# Shaping an antibody interface against ribosomal protein bS18

## The target and its site

The target is bS18, a protein of the small subunit of the bacterial ribosome. The site addressed here combines part of a helix with two loop segments, one of them near the C-terminus. The binder is an antibody Fv with a heavy chain (HC) and a light chain (LC).

Target sequence: MAKTGYRRFRPRVKVCYFCKEKIEEIDYKDVETLKKFLTPRGKILPRRNTGVCAKHQRQLARAIKRAREMALLPYIVY

Starting design: VH: QVQLVQSGAEVKKPGASVKVSCKAFGYTFTKSLIHWVRQAPGQGLEWVGWIAADDGFTNYAQKFQGRVTMTRDTSISTAYMELSRLRSDDTAVYYCARRRLKTPALDIWGQGTMVTVSS VL: DIQMTQSPSSVSASVGDRVTIACRASESIDLALNWYQQRPGKAPQLLIYAAKKLHSGVPSRFSGSGSGTDFTLTINSLQPEDFATYYCQQAYIGKLTFGGGTKLEIK

Predicted starting complex, target first:
């Protein structure tokens, strides 16, 4: 079956969730918020899917890494 | 040398509280979690919770939620566990143990503190 | 919560024997499995982390294997000082859980 959309589903213009919520620093302890940005397998969703800005994407990655280290999210053995 | 040294044995009546201390030596205390694990006589190991030494964030086993408080004092590299409303089945040896952030294992253990709860 | 089941609960063996202890997780924990040794009257000590990595100072007769849900601790050429209780422990999620323990008695 041929795929008809070579680009992914059309990206919607999204405002960065963290900017919209006026969150200056992403808290690794806020697991419910972090989970919104993970796939079911626990991978970090790409910016194109979430609209998270570059600044907050870097913070999000650090927060998720720390939450895994602190065992608040599933530990991923690399 | 890296070690954790705990306070001495305690005998308590039901309904009382106990506070066990765990002093760290020989490493950077704030770059670790301190876990608390207990062992009732003749029984296995039971996780109570942990505290992050740098910011004091805690995570408790559900069984102890509402009865346990973990704190730390970074100026003296010491962690504390306080257990309230004690009952006889809280009788156990209480261990503190270090987890470094990069290694998900309890690599250094304190000597244990016997807490006996009896009427 | 992730349940950890150890078997056997106890084992008797002779010096020089090979002993195998099993640990099963109720769901996949990848390689996030630790093993501890507890000698009578002493605190537990880390033996193996990340399923198969020996902790510093642990003799090479100890080895760990497995991934996912099924894990094994093996002691080759059992020594008298190996008389102890052995615990597995998952390190996959923040609420740590231990196996019930395996008491190893030396004949």
């Amino acid at each position: 079956m041929a795929k008809t959309g070579y680009r992914r589903f059309r990206p919607r213009v999204k405002v960065c969730y963290f900017c919209k919520e006026k969150i200056e620093e992403i808290d690794y302890k806020d697991v419910e918020t972090l989970k919104k940005f993970l796939t079911p397998r626990g991978k970090i969703l790409p910016r194109r899917n979430t609209g998270v800005c570059a600044k907050h994407q870097r913070q999000l990655a650090r927060a998720i890494k720390r939450a895994r280290e602190m065992a608040l999210l599933p530990y991923i053995v690399y | 040398q890296v070690q954790l040294v705990q306070s001495g044995a305690e005998v308590k009546k039901p309904g009382a509280s106990v506070k066990v201390s765990c002093k760290a030596f020989g490493y950077t205390f704030t770059k670790s979690l301190i876990h608390w694990v207990r062992q009732a006589p003749g029984q296995g190991l039971e996780w109570v919770g942990w505290i992050a030494a740098d910011d004091g964030f805690t995570n408790y086993a559900q069984k102890f939620q509402g009865r346990v408080t973990m704190t730390r004092d970074t100026s003296i590299s010491t962690a504390y566990m306080e257990l309230s409303r004690l009952r006889s089945d809280d009788t156990a040896v209480y261990y503190c143990a270090r987890r470094r952030l990069k290694t998900p294992a309890l690599d250094i253990w304190g000597q244990g503190t016997m807490v006996t709860v009896s009427s | 919560d992730i349940q950890m089941t150890q078997s056997p609960s106890s084992v008797s063996a002779s010096v020089g024997d090979r002993v195998t202890i099993a640990c099963r997780a109720s769901e996949s924990i990848d390689l996030a499995l630790n093993w501890y040794q507890q000698r009578p009257g002493k605190a537990p000590q880390l033996l193996i982390y990340a399923a198969k990595k020996l902790h510093s100072g642990v003799p090479s007769r100890f080895s760990g294997s497995g991934s996912g849900t099924d894990f094994t601790l093996t002691i080759n050429s059992l020594q008298p000082e190996d008389f102890a209780t052995y615990y597995c422990q998952q390190a996959y999620i923040g609420k740590l859980t231990f196996g019930g323990g395996t008491k190893l008695e030396i004949k």

Numbering is sequential along each chain rather than following an antibody scheme. Binder residues carry the prefix HC or LC, and unprefixed residues belong to the target. All structures and effects on binding are computed, not measured.

The helix presents R66, E69 and M70, while the loops supply Y28, K29 and the largely hydrophobic stretch from A71 to V77. In the starting design, the HC mainly covers the helix and the Y28 loop, and the LC follows the C-terminal stretch. Each step makes a substitution in the best design so far, the incumbent, and is judged against it.

## CDR-L3 and CDR-H2 on the loops and helix

With LC Y92I, the binder is predicted to end up binding worse. The original tyrosine, in CDR-L3, rests against P74 and forms a backbone-to-backbone hydrogen bond with Y75. The variant cannot be placed reliably on the target, so its contacts are unknown. Aromatic rings stack well on proline, and a β-branched isoleucine may be a poor replacement for that flat surface. The starting design remains the incumbent.

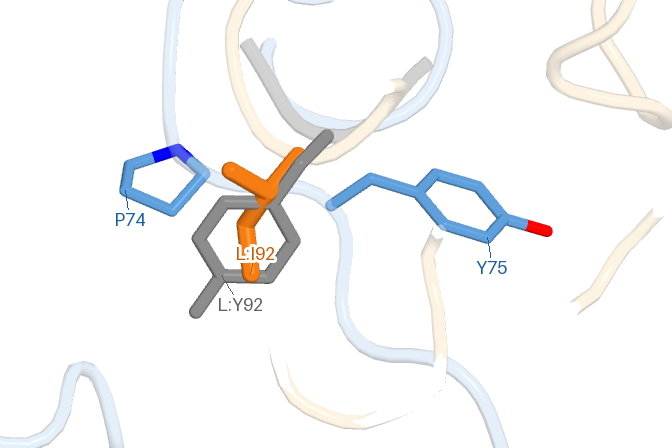
LC Y92I is shown beside P74 and Y75, with the old side chain in gray, the new one in orange and target residues in blue. In every panel, a dashed line is a polar contact in that particular model; only those that persist from model to model count as bonds in the text.

If HC A52Y is applied, predicted binding rises sharply. The alanine, in CDR-H2, only grazes M70, whereas the tyrosine lies against it and hydrogen-bonds to R66. Elsewhere, HC F57 gains contact with Y28, and LC I93 with L73 and P74, while HC W50 loses L72 and HC D54 loses its salt bridge to R66. The ring probably fills space that alanine leaves empty beside the helix. This variant becomes the incumbent.

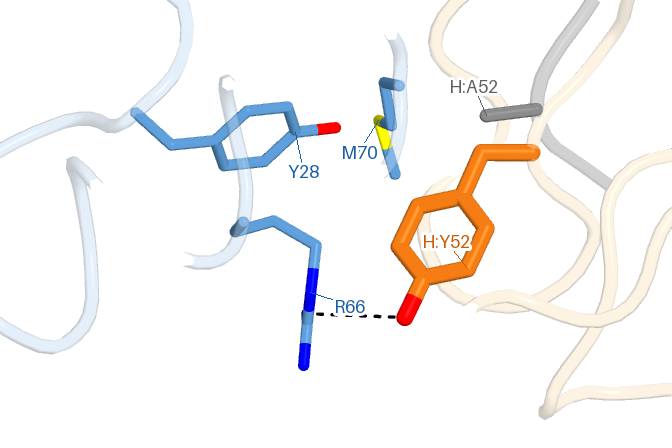
HC A52Y is shown with target residues Y28, R66 and M70.

When HC F57Y is introduced into the incumbent, computed binding holds steady. Either ring at this CDR-H2 position sits against Y28, K29 and L72. The added hydroxyl finds no hydrogen-bonding partner on the target, which suggests that the shared ring does the work. Phenylalanine is retained.

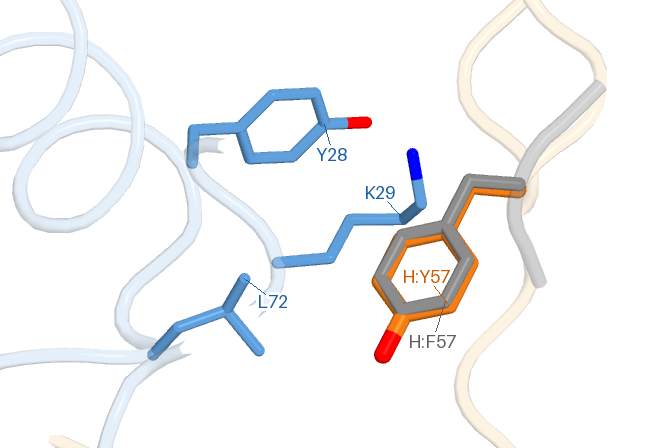
HC F57Y is shown with target residues Y28, K29 and L72.

If the binder undergoes HC Y52W, the complex is expected to form about as readily. Tryptophan keeps the contact with M70 but gives up the hydrogen bond to R66, and HC L101 comes against E69. That bond therefore seems dispensable when a large aromatic ring remains, although the new contact may offer some compensation. Tyrosine stays.

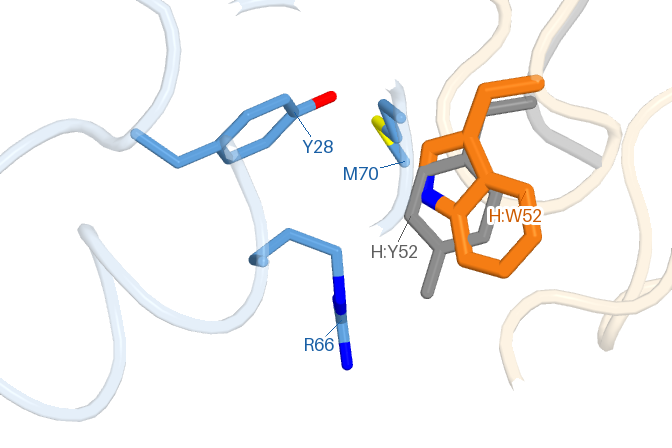
HC Y52W is shown with target residues Y28, R66 and M70.

When LC A91I is modelled, the stability of the complex is essentially unaffected. Both alanine and isoleucine make only glancing contact with A71 and Y75, so the extra hydrocarbon in CDR-L3 appears to cover no useful target surface. The substitution is not carried forward.

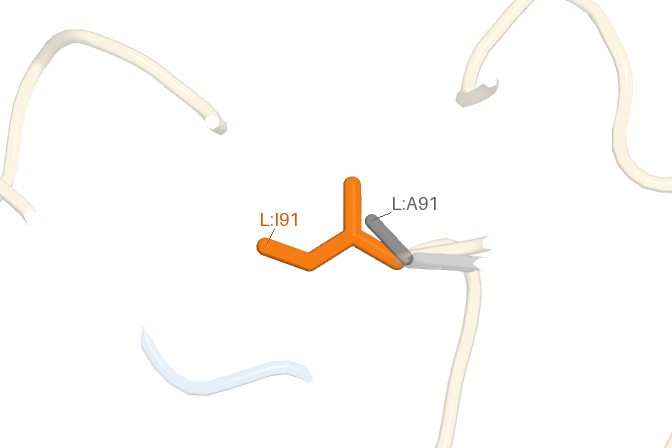
LC A91I is shown with no target residue near enough to be drawn.

## Polar contacts at E69 and Y28

When HC R99I is introduced, predicted binding is weakened. The arginine, in CDR-H3, donates a hydrogen bond to the backbone of E69. The shorter, nonpolar isoleucine side chain cannot do so and has no lasting contact with the target. HC L101 gains contact with E69 and HC K102 forms a backbone hydrogen bond to Y75, but these apparently do not make up the loss. The incumbent stands.

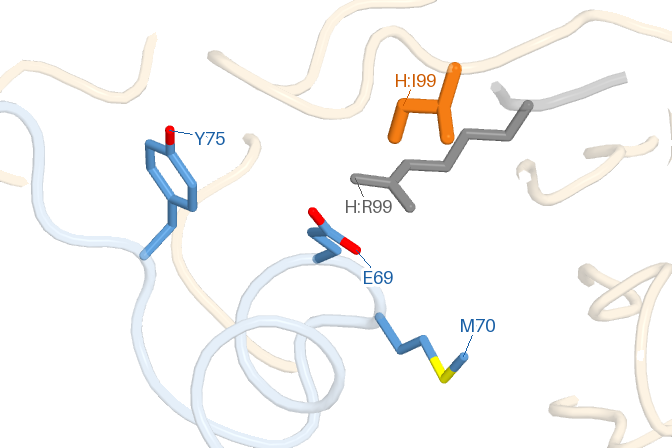
HC R99I is shown with target residues E69, M70 and Y75.

As for HC R99K, the binder ends up binding better in the model. Lysine preserves the hydrogen bond to the E69 backbone, and HC W50 regains its contact with L72. Together with the preceding step, this suggests that the position needs a long, positively charged donor. The slimmer lysine may let its neighbours settle more closely than arginine does, though the contacts do not establish this. The variant becomes the incumbent.

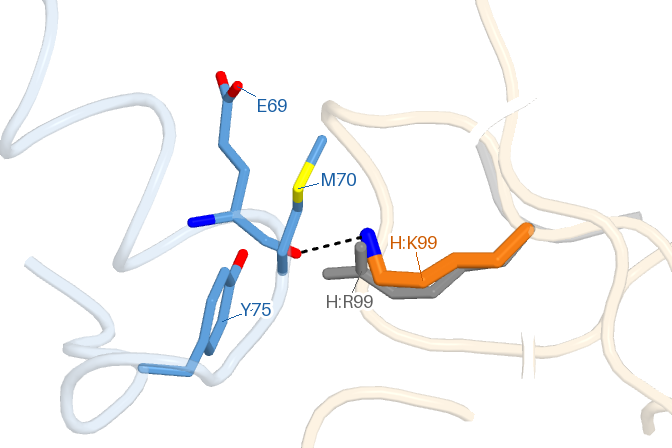
HC R99K is shown with target residues E69, M70 and Y75.

If HC D55T is applied, binding is predicted to fall steeply. The aspartate, in CDR-H2, hydrogen-bonds to Y28, which threonine scarcely reaches. The substitution also removes a negative charge near K29, on a target rich in basic residues. Both the lost bond and the lost charge may contribute, and aspartate is kept.

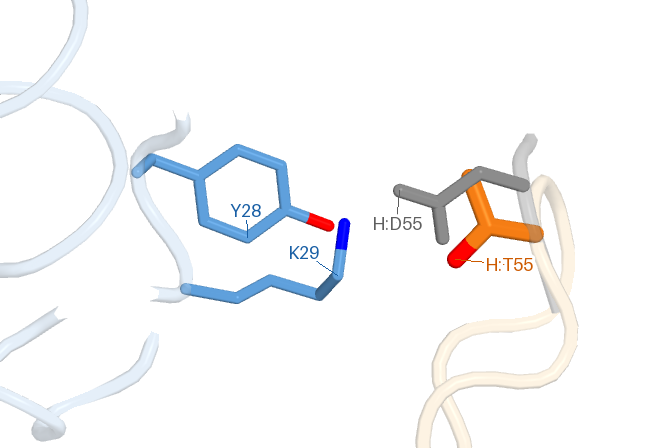
HC D55T is shown with target residues Y28 and K29.

## The surface around M70, A71 and L72

When HC Y52S is introduced into the incumbent, computed binding declines greatly. In this incumbent the tyrosine touches Y28 as well as M70, and still hydrogen-bonds to R66. Serine retains only the M70 contact, and HC F57 also parts from Y28. A hydroxyl on so short a side chain seems unable to stand in for a ring that spans helix and loop. Tyrosine is retained.

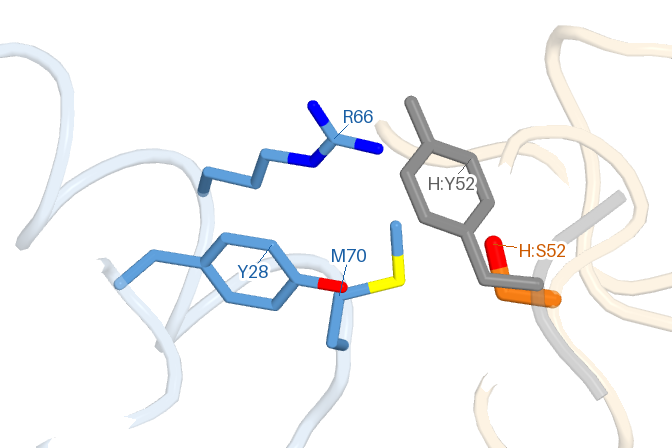
HC Y52S is shown with target residues Y28, R66 and M70.

If the binder undergoes HC L101M, the complex is predicted to form as readily as before. The leucine, in CDR-H3, leans on R66, while methionine lies against E69 and M70 instead. This looks like an even trade of one patch of helix for another by side chains of similar size and hydrophobicity. Leucine stays.

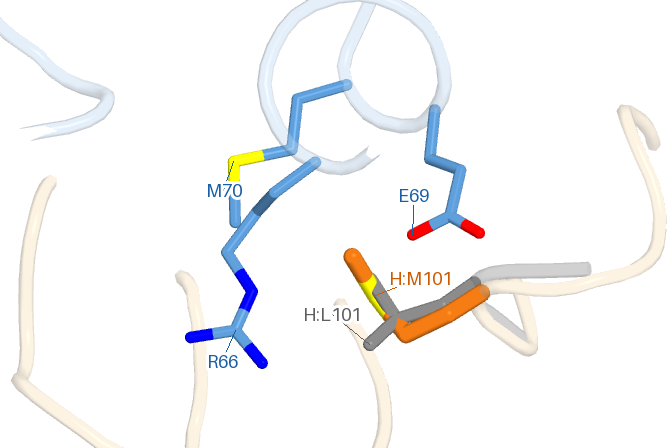
HC L101M is shown with target residues R66, E69 and M70.

When LC G94V is modelled, the complex is stabilized. The glycine, in CDR-L3, holds A71 through a hydrogen bond between the backbones. Valine keeps that bond and adds nonpolar contact with A71 and L72, while LC D30 gains a hydrogen bond to the backbone of V77. The benefit plausibly comes from covering hydrophobic surface without disturbing the main-chain pairing. This variant becomes the incumbent.

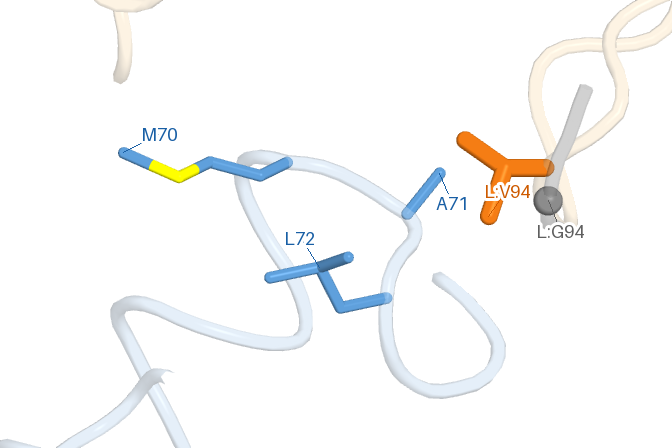
LC G94V is shown with target residues M70, A71 and L72.

## The HC loops at the rim and centre of the site

When HC K31Q is introduced, predicted binding is left essentially unchanged. Neither lysine nor glutamine at this CDR-H1 position makes persistent contact with the target, which probably explains why removing the charge matters so little. The substitution is not adopted.

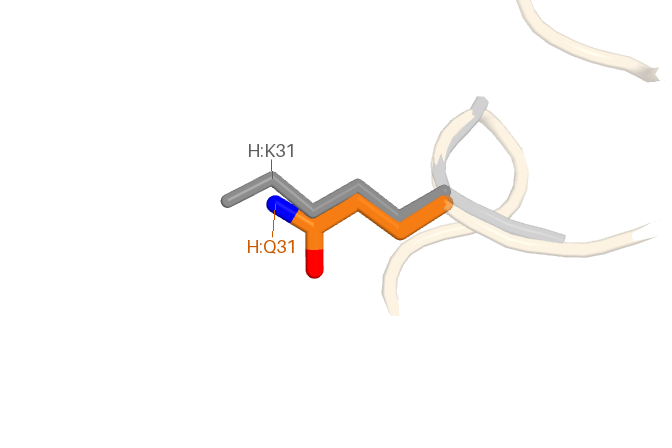
HC K31Q is shown with no target residue near enough to be drawn.

As for HC L101Q, the binder is expected to end up binding far worse. In the current incumbent the leucine lies across R66, E69 and M70. No dependable arrangement of the complex emerges with glutamine. Since methionine is tolerated in an earlier step, polarity is a likelier cause than length: an amide would be poorly suited to M70 and the aliphatic stems of the charged residues. Leucine is kept.

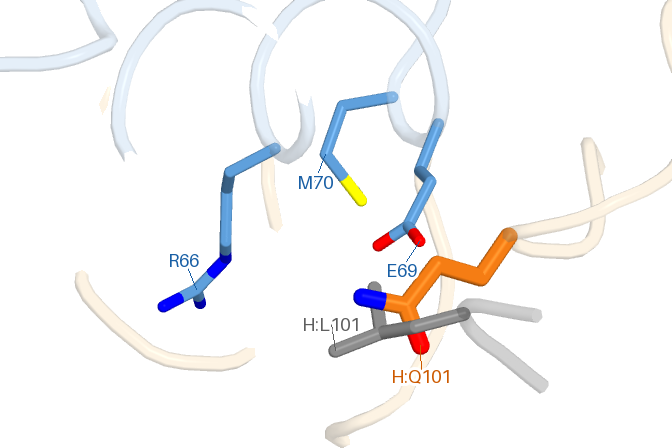
HC L101Q is shown with target residues R66, E69 and M70.

If HC Y52A is applied, restoring the starting residue, predicted binding drops sharply. The ring that engages Y28, R66 and M70 is removed, and the placement of the variant is uncertain. HC K99 and LC V94 evidently cannot compensate for its absence, and the incumbent is unchanged.

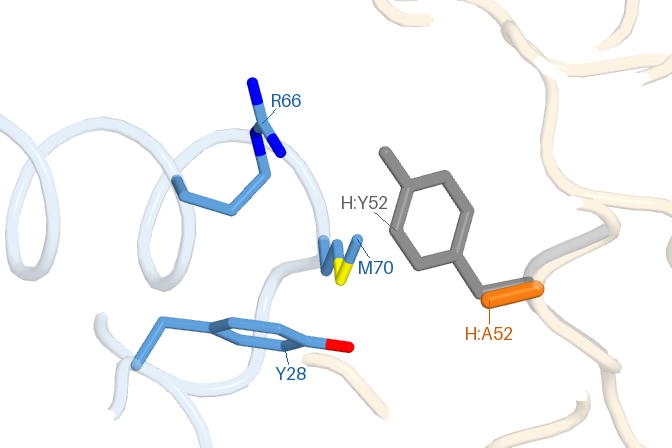
HC Y52A is shown laid onto the earlier design's pose, with target residues Y28, R66 and M70.

When HC Y52E is introduced, computed binding declines severely. Glutamate could in principle pair with R66, but the model gives no trustworthy structure in which to look for such a bridge. A carboxylate is presumably a poor substitute for the ring against Y28 and M70, and it is costly to withdraw from water. Tyrosine remains.

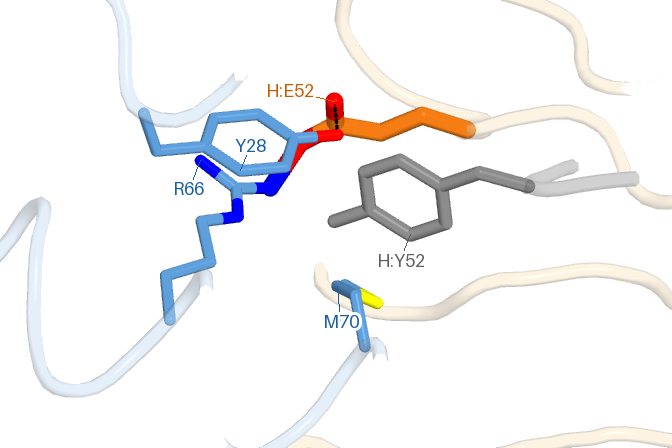
HC Y52E is shown with target residues Y28, R66 and M70.

If the binder undergoes HC P104Y, the complex is predicted to form far less readily. Both proline and tyrosine at this CDR-H3 position contact Y75, and the losses appear elsewhere. HC W50 separates from L72, LC D30 loses its hydrogen bond to V77, and LC Y92 loses its backbone pairing with Y75. The larger ring, or the loss of proline's rigidity, may shift the target's C-terminal stretch away from its partners. Proline is retained.

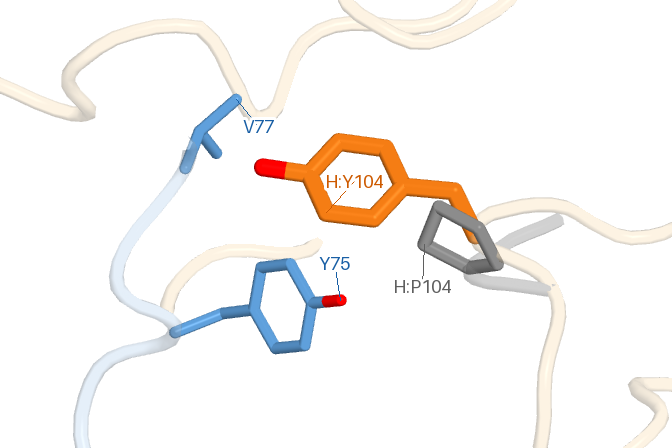
HC P104Y is shown with target residues Y75 and V77.

When HC Y52R is modelled, the complex is strongly destabilized. The variant has no well-defined position on the target, so what replaces the tyrosine's contacts with Y28, R66 and M70 is unknown. Arginine is large, but it lacks an aromatic ring and would bring positive charge close to R66. Size alone thus appears insufficient, and the incumbent stands.

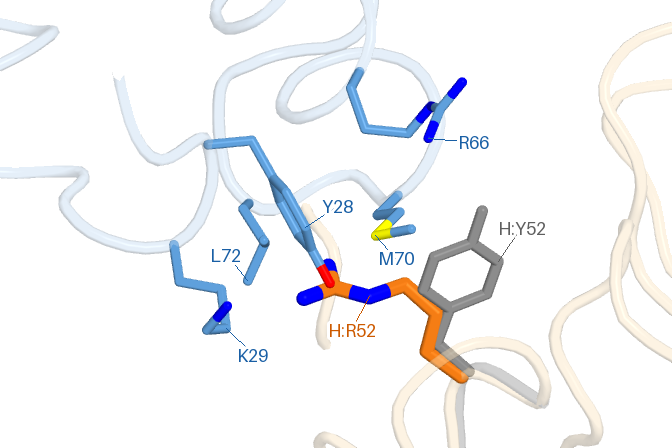
HC Y52R is shown laid onto the earlier design's pose, with target residues Y28, K29, R66, M70 and L72.

## The interface as a whole

The best design carries HC A52Y, HC R99K and LC G94V. It is predicted to bind far better than the starting design, and its interface is modelled with confidence.

Final design: VH: QVQLVQSGAEVKKPGASVKVSCKAFGYTFTKSLIHWVRQAPGQGLEWVGWIYADDGFTNYAQKFQGRVTMTRDTSISTAYMELSRLRSDDTAVYYCARKRLKTPALDIWGQGTMVTVSS VL: DIQMTQSPSSVSASVGDRVTIACRASESIDLALNWYQQRPGKAPQLLIYAAKKLHSGVPSRFSGSGSGTDFTLTINSLQPEDFATYYCQQAYIVKLTFGGGTKLEIK

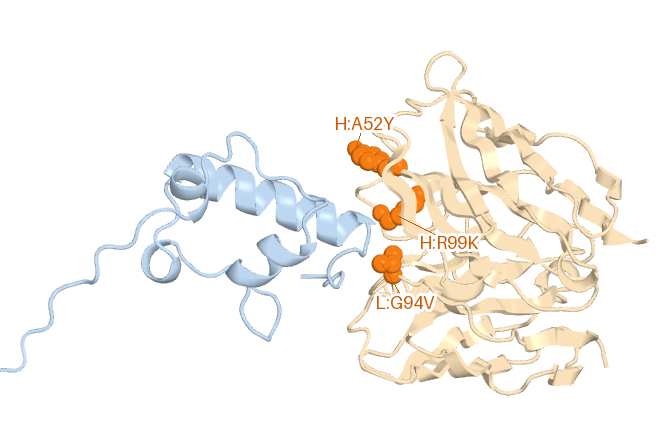
The whole final complex is shown with the target in pale blue, the binder in pale orange and the side chains that differ from the start as orange spheres.

Over the helix, the predictions favour a hydrophobic cover for M70, supplied by HC L33, HC W50, HC Y52 and HC L101. HC position 52 does best with a large aromatic residue, either tyrosine or tryptophan, and HC position 101 with a nonpolar one such as leucine or methionine. At HC position 99 they favour a long donor that reaches the E69 backbone, with lysine ahead of arginine. At the Y28 loop they favour HC D55, which in the final model hydrogen-bonds to Y28 and forms a salt bridge with K29, alongside phenylalanine or tyrosine at HC position 57.

Along the C-terminal stretch, the favoured arrangement joins backbone hydrogen bonds to nonpolar contact. LC Y92 pairs with Y75 and covers P74, while LC V94 pairs with A71 and covers L72. LC I93 meets L73 and P74, LC D30 and LC L31 hold V77, and the compact HC P104 sits against Y75.

The predictions argue against small or charged residues at HC position 52, glutamine at HC position 101, and substitutions that remove the hydrogen bonds at HC positions 55 and 99. They also disfavour a bulky ring at HC position 104 and isoleucine in place of LC Y92. The substitutions tried at HC position 31 and LC position 91, which have little or no target contact, make little difference. Overall, the models favour side chains that add close packing around M70, A71 and L72 while preserving the hydrogen bonds to the target's backbone.